Editing a nanobody against a mycobacterial invasion-associated protein

A tryptophan at the head of a glycine-rich loop marks this site on the invasion-associated protein of Mycobacteriaceae. The site is mostly loops, with an arginine and an aspartate supplied by helices. All structures and binding effects described here are computed, and none is measured.

Target sequence: MIRRAGSQMGVPYSWGGGSLQGPSKGVDSGANTVGFDCSGLVRYAFAGVGVLIPRFSGDQYNAGRHVPPAEAKRGDLIFYGPGGGQHVTLYLGNGQMLEASGSAGKVTVSPVRKAGMTPFVTRIIEY

Starting nanobody: QVQLQESGGGLVQAGGSLRLSCAVSGSFSSIIDTDWYRQAPGKQRELVASLHHSGSTAYADSVKGRFTITRDNAKNTVYLQMNSLKPEDTAVYYCHADVSDRRRGGAETDYWGQGTQVTVSS

The two are predicted to dock like this:
């Protein structure tokens, strides 16, 4: 699933965008942009391995096992804001994460940001 | 605020059909995703069907080929057509919506219906 999400590098950010099959037009501010929002990207990634997770990042936060950030490993989801409702990213290991970033306007790789992070990361797939 | 109103549940014989409805009303900008979940006694709530506003659908393996999710955009209503029902489909079915909330400047939030009971007798 990480390779599937990584194949979308450079795809525009689109509010409400992202289907299980790939980038899509969003809604509201994203209605004219084909791309992903944060939760849509990670949902697309997990669909590639046959795992269906919720669409809203706050529900994604509670869709797996809560793991301390220090124990995070490649494939865990990193969340931001109260209840994880503001943003979600895919941890790549080595302090890097893949995200559909509204501020960058696109799917990109970023250093893990600690500000606003939820107390846990979420592990959907045990390995 | 958004309100989700399910209807269409009930008692049905095995092999029968039901259509669940979920009407979405209230203050919102757009619906991003609408889903059906179910919860049987003593089991965890499971995602049954999902519909993205782009038209993309997904189904749990246990219901593929038997259940169909559709949407009437004019009515803001989502349907779950359940065919070839089995006793193991007995559960409370919940409508779930992920919406863009105008009161929060387009912030995303989700809402749940109260649930509707589906009982499939053998």
């Amino acid at each position: 699933m990480i390779r599937r999400a990584g194949s979308q590098m450079g795809v525009p950010y689109s509010w409400g965008g992202g289907s299980l099959q790939g980038p899509s037009k969003g809604v509201d501010s994203g209605a004219n942009t084909v791309g992903f929002d944060c939760s849509g990207l990670v949902r697309y990634a997990f669909a590639g391995v046959g795992v269906l997770i919720p669409r809203f990042s706050g529900d994604q936060y509670n869709a797996g096992r809560h793991v301390p950030p220090a124990e995070a490993k490649r494939g865990d989801l990193i969340f931001y804001g109260p209840g994880g409702g503001q943003h979600v990213t895919l941890y790549l290991g080595n302090g890097q994460m893949l995200e559909a970033s509204g501020s960058a306007g696109k799917v990109t790789v970023s250093p893990v940001r600690k500000a606003g992070m939820t107390p846990f990361v979420t592990r959907i797939i045990e390995y | 605020q958004v309100q989700l109103q399910e209807s269409g549940g009930g008692l049905v014989q095995a092999g029968g059909s039901l259509r669940l409805s979920c009407a979405v009303s209230g203050s919102f900008s757009s619906i991003i995703d609408t889903d059906w979940y179910r919860q049987a006694p003593g089991k965890q709530r499971e995602l049954v069907a999902s519909l993205h506003h782009s038209g993309s659908t997904a189904y749990a393996d246990s219901v593929k080929g038997r259940f169909t999710i559709t949407r009437d955009n004019a009515k803001n209503t989502v349907y779950l057509q359940m065919n070839s029902l089995k006793p193991e489909d007995t559960a409370v079915y919940y409508c779930h919506a992920d919406v863009s909330d105008r009161r929060r400047g387009g912030a995303e939030t989700d809402y749940w219906g109260q649930g509707t009971q589906v009982t499939v007798s053998s």

Numbering is sequential along each chain, without an antibody numbering scheme. Initially, the binder's CDR1 lies against target V27, D28 and R55, CDR2 meets the glycine-rich backbone, and CDR3 covers W15 and F56. Each trial edits the best design so far and is compared with it.

Trial 1. S30D scores far below the starting design. In CDR1, binder S30 rests against target V27 and hydrogen bonds to D28, whereas the variant cannot be placed reliably on the target. Aspartate would set one negative charge beside another, so repulsion is a plausible cause. The edit is dropped.

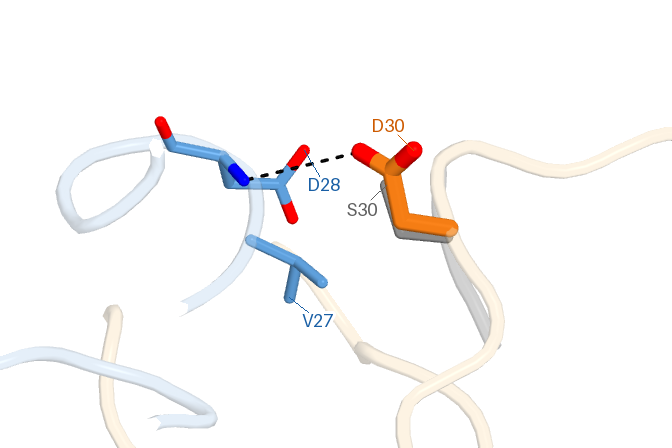
S30D beside target V27 and D28, with the old side chain gray, the new one orange and target residues blue. Dashes in these pictures mark polar contacts in a single prediction; the text counts only contacts that most of the models share.

Trial 2. With E108F, the modelled interaction gets weaker. This CDR3 glutamate lies against target W15 and F56, close to the like charge of D37. Phenylalanine might seem suited to those aromatic neighbours, yet the binding pose becomes uncertain. Removing the charge is evidently not enough, and E108 stays.

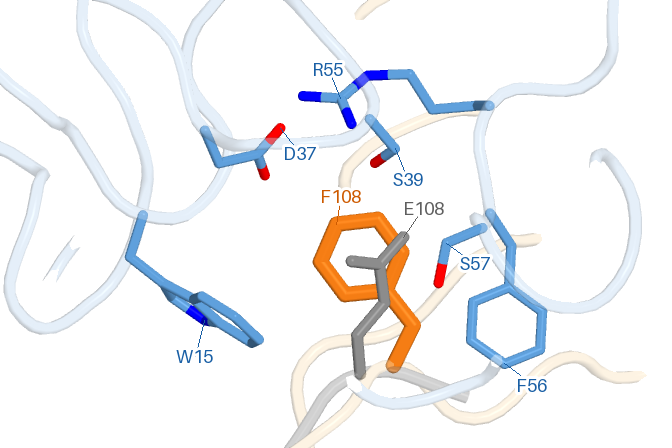
E108F near target W15, D37 and F56.

Trial 3. H53L makes the modelled interaction much weaker, and no dependable pose emerges. The CDR2 histidine hydrogen bonds to the backbone of target G16 and K25 while resting against G26 and V27. Leucine offers bulk but no side-chain hydrogen bonds, which probably explains the loss. H53 is kept.

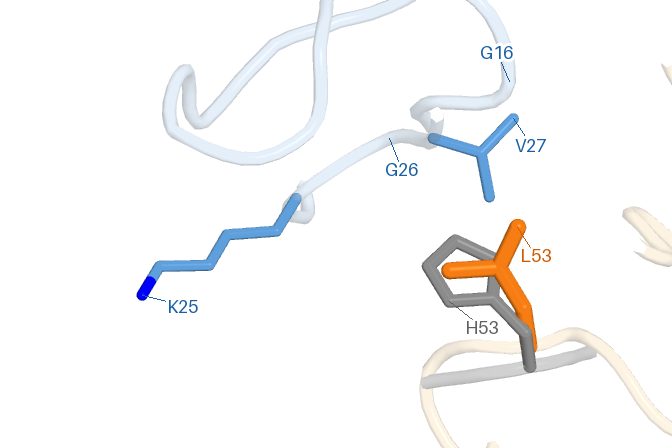
H53L among target G16, K25, G26 and V27.

Trial 4. H52L scores far below the starting design. This neighbouring histidine hydrogen bonds to the backbone of target G16 and G18; with leucine, the complex is no longer confidently predicted. Glycines leave their backbone accessible, and this stretch appears to need a polar partner. H52 remains.

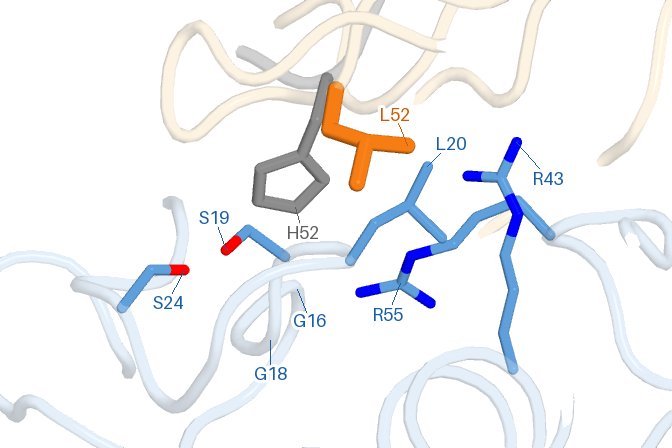
H52L near target G16 and G18, with the variant laid onto the earlier design's pose.

Trial 5. Under S30Y, the modelled interaction weakens greatly and the pose is unresolved. Tyrosine retains a hydroxyl but holds it much farther out than the serine that bonds to target D28. Together with S30D, this suggests that the spot beside V27 suits a small, neutral side chain. Serine stays.

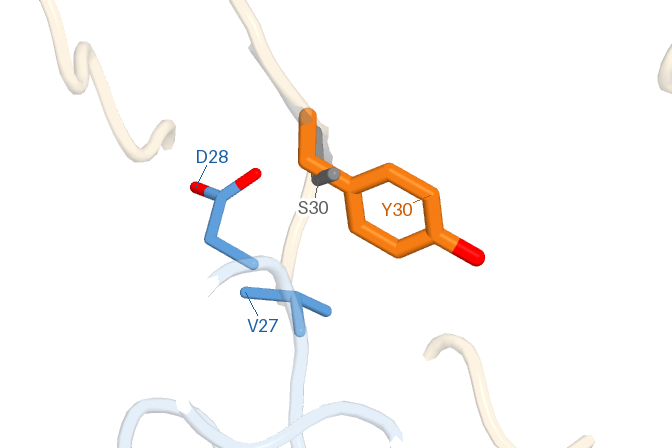
S30Y beside target V27 and D28.

Trial 6. D33T+D110S scores above the starting design. In CDR1, T33 gives up the aspartate's salt bridge with target R43 but still leans on R55. In CDR3, S110 keeps contact with target F56 and replaces a like-charge encounter with D59 by a hydrogen bond. Binder D98 also gains contact with R55. Relief of repulsion is a reasonable explanation, although neither edit is tested alone. Both are carried forward in the best design so far.

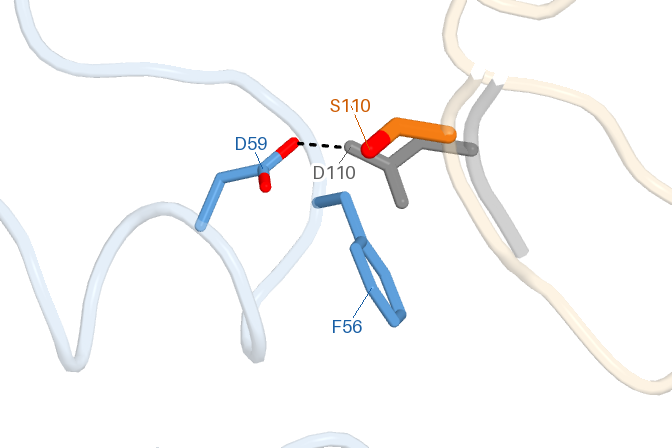
D110S beside target F56 and D59.

Trial 7. D98Y+R102H leaves the modelled interaction much weaker. Beforehand, these CDR3 residues meet different parts of the target: D98 lies against R55 and F56, and R102 against D28. Afterward, no pose is trustworthy. Tyrosine may crowd its neighbours, or histidine may lose a useful attraction to D28, but the effects cannot be separated. Neither edit is kept.

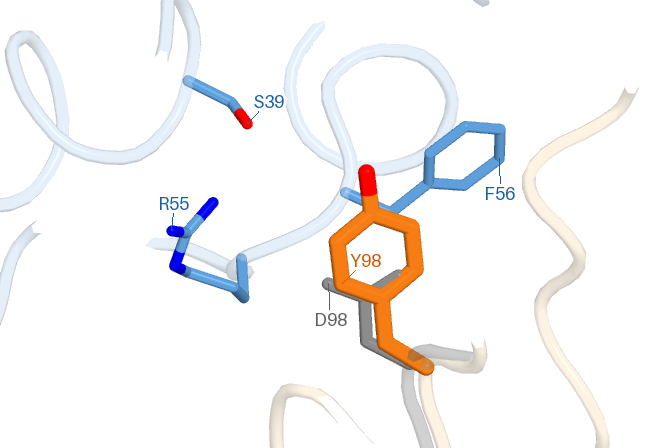
D98Y near target S39, R55 and F56.

Trial 8. S50L+S110G falls far below the best design so far. In CDR2, leucine trades the serine's hydrogen bond to target R43 for contact with L20 and R43. Glycine at 110 loses the bond to target D59 and only grazes it and F56. Binder D35 gains a salt bridge with R43, and H52 settles against target G18, but these gains apparently cannot offset the lost hydrogen bonds. Either edit could be responsible, and both are discarded.

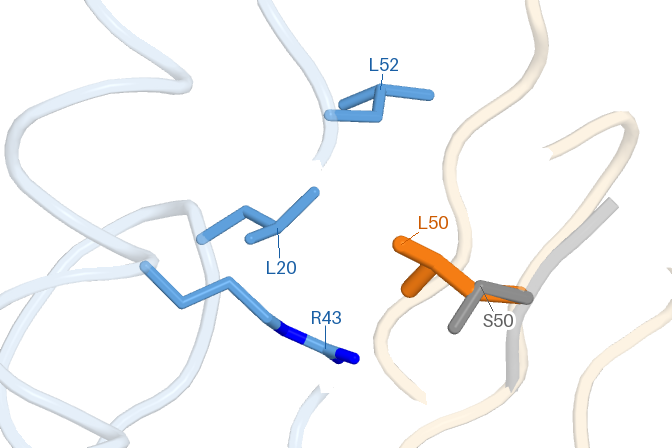
S50L among target L20, R43 and L52.

Trial 9. The modelled interaction gets weaker with H96F. The CDR3 histidine hydrogen bonds to target D59, which phenylalanine scarcely reaches. Binder H52 gains contact with target G18, but H53 loses its bond to G16 and A58 leaves target L52. A nonpolar ring seems a poor partner for the carboxylate and may shift the wider interface. H96 is retained.

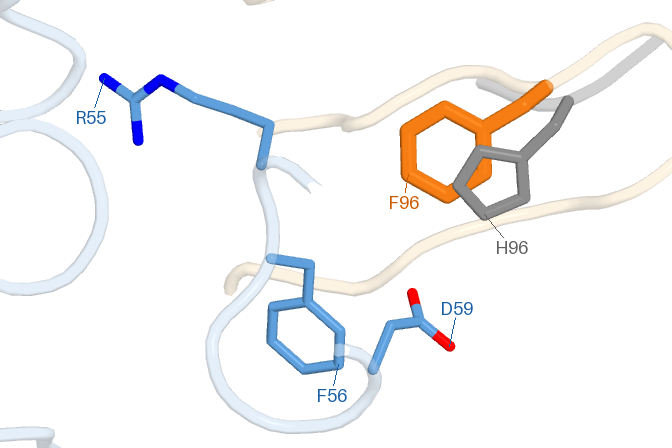
H96F near target R55, F56 and D59.

Trial 10. T57A+A107E scores about level with the best design so far. In CDR2, T57 only brushes target L20 and Q21, and alanine makes no lasting contact. In CDR3, position 107 grazes target W15 both before and after. Binder A58 loses contact with target L52. The edited positions appear peripheral, and the pair is not adopted.

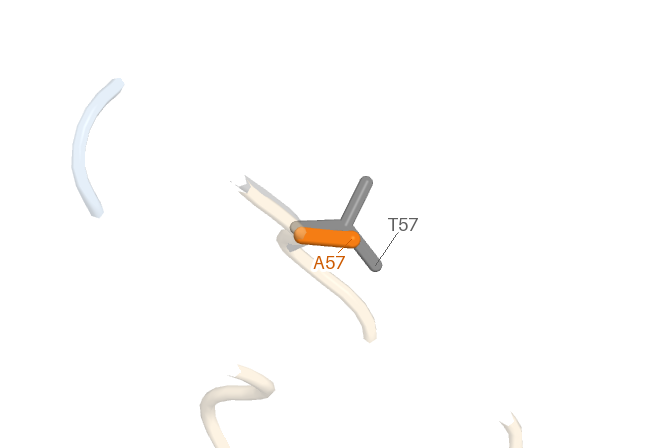
T57A, with no target residue close enough to be drawn.

Trial 11. I32S scores far below the best design so far. The CDR1 isoleucine nestles among target G16, V27 and R55, whereas the serine variant has no reliable placement. A small polar side chain probably leaves this space poorly filled. I32 stays.

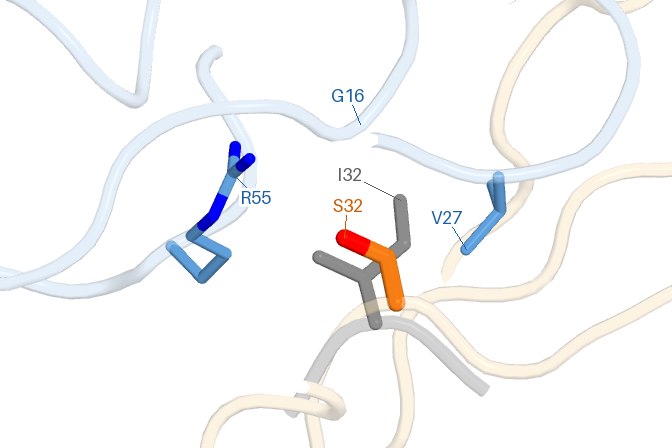
I32S among target G16, V27 and R55.

Trial 12. E108L weakens the modelled interaction. Leucine preserves contact with target W15 and F56 and removes the like charge near D37. Elsewhere, however, binder H96 loses its bond to target D59, while D98 leaves R55 and F56 and approaches the negative D59. Since phenylalanine also scores below glutamate, E108 may help hold CDR3 in a favorable arrangement. It is kept.

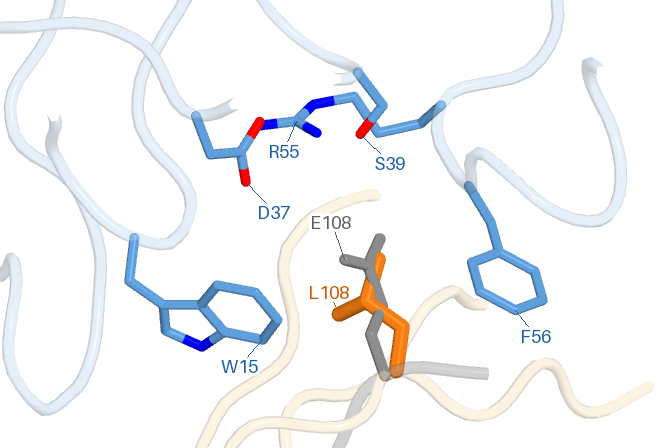
E108L near target W15, D37 and F56.

Trial 13. With I32L, the modelled interaction is much weaker and the pose uncertain. Leucine matches isoleucine in size and is similarly hydrophobic, but branches farther from the backbone. Taken with I32S, this suggests that the fit against target G16, V27 and R55 depends on shape as well as volume. Isoleucine remains.

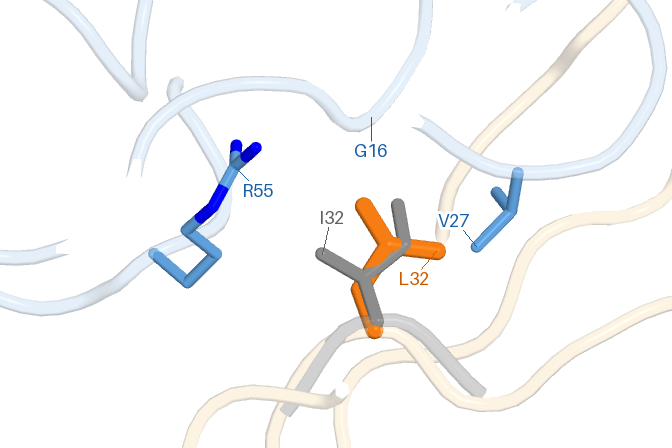
I32L among target G16, V27 and R55.

Trial 14. T33Y scores far below the best design so far. Threonine sits against target R55, while the tyrosine variant yields no convincing pose. Both aspartate and threonine are accommodated here, so the large ring may simply lack room. T33 is retained.

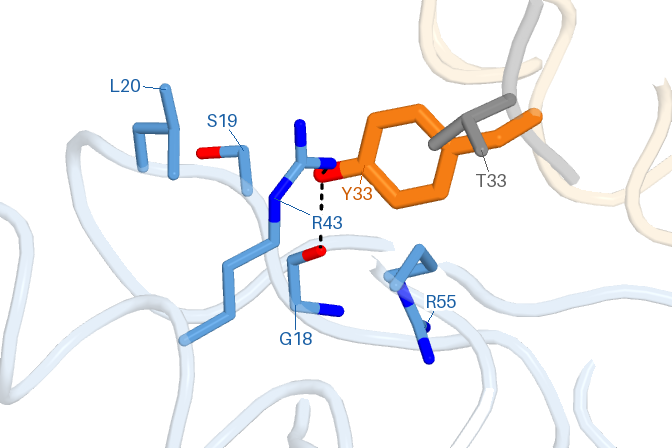
T33Y near target L20, R43 and R55.

Trial 15. D35G+Y59N makes the modelled interaction much weaker. Binder D35 in CDR1 and Y59 in CDR2 only skim target R43 and L52, respectively, and neither replacement holds a steady contact. Binder D98 also moves off target R55 and toward D59. These modest changes do not readily explain so large a loss; one or both original residues may support the nanobody's own structure. Both edits are dropped.

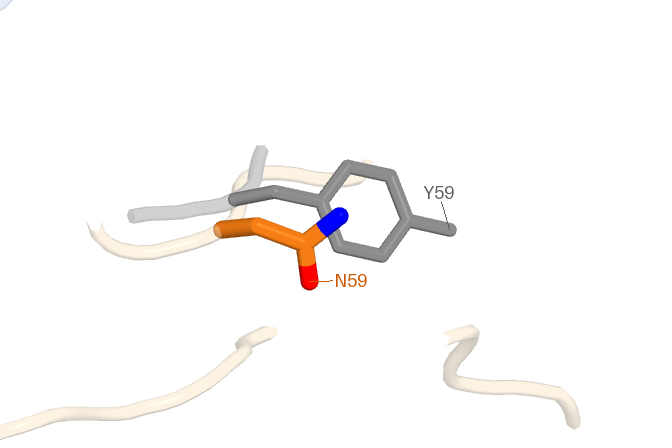
Y59N, with no target residue close enough to be drawn.

Trial 16. A58G scores above the best design so far. In CDR2, alanine rests against target L52, while glycine only brushes L20 and L52. Binder framework residue L47 now reaches target I53 and P54, and S50 meets L52, although S110 loses contact with F56. Removing a methyl group may let the neighbouring surfaces settle closer together. The edit is kept.

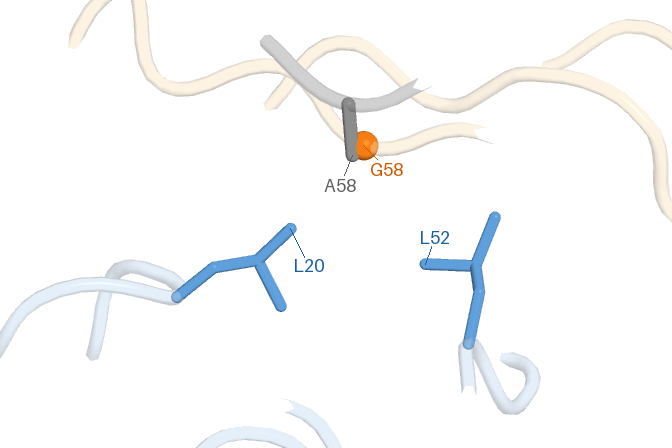
A58G near target L20 and L52.

The best design overall is D33T+A58G+D110S, which scores far above the start and has a confidently predicted interface.

Final nanobody: QVQLQESGGGLVQAGGSLRLSCAVSGSFSSIITTDWYRQAPGKQRELVASLHHSGSTGYADSVKGRFTITRDNAKNTVYLQMNSLKPEDTAVYYCHADVSDRRRGGAETSYWGQGTQVTVSS

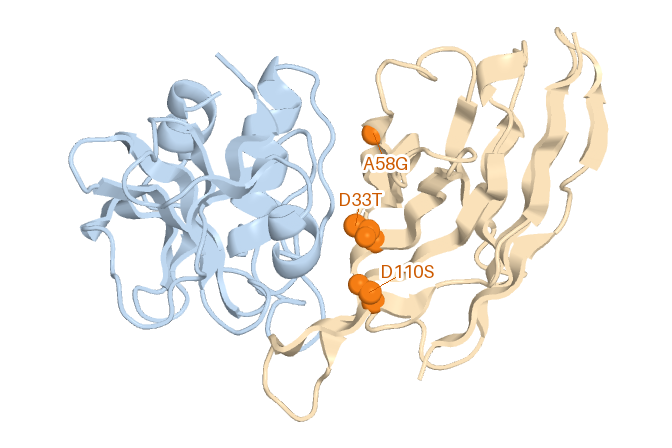
The final complex, with the target pale blue, the binder pale orange and side chains that differ from the start as orange spheres.

For this target, the predictions favor polar partners for the loop backbone, supplied by binder H52 and H53, and isoleucine at 32 against target G16, V27 and R55. Small hydroxyl side chains suit the charged residues: binder S30 and S100 bond to target D28, S50 to R43 and S110 to D59, while T33 lies against R55. Binder R102 adds a salt bridge to D28, and D98 and E108 cover target R55, F56 and W15. Glycine at 58 appears to make room for binder L47 along target L52, I53 and P54.

The predictions argue against acid or bulk at binder position 30, a large ring at 33, serine or leucine at 32, and hydrophobic replacements at 52, 53, 96 or 108. They also favor leaving D35 and Y59 in place, despite how little either touches the target.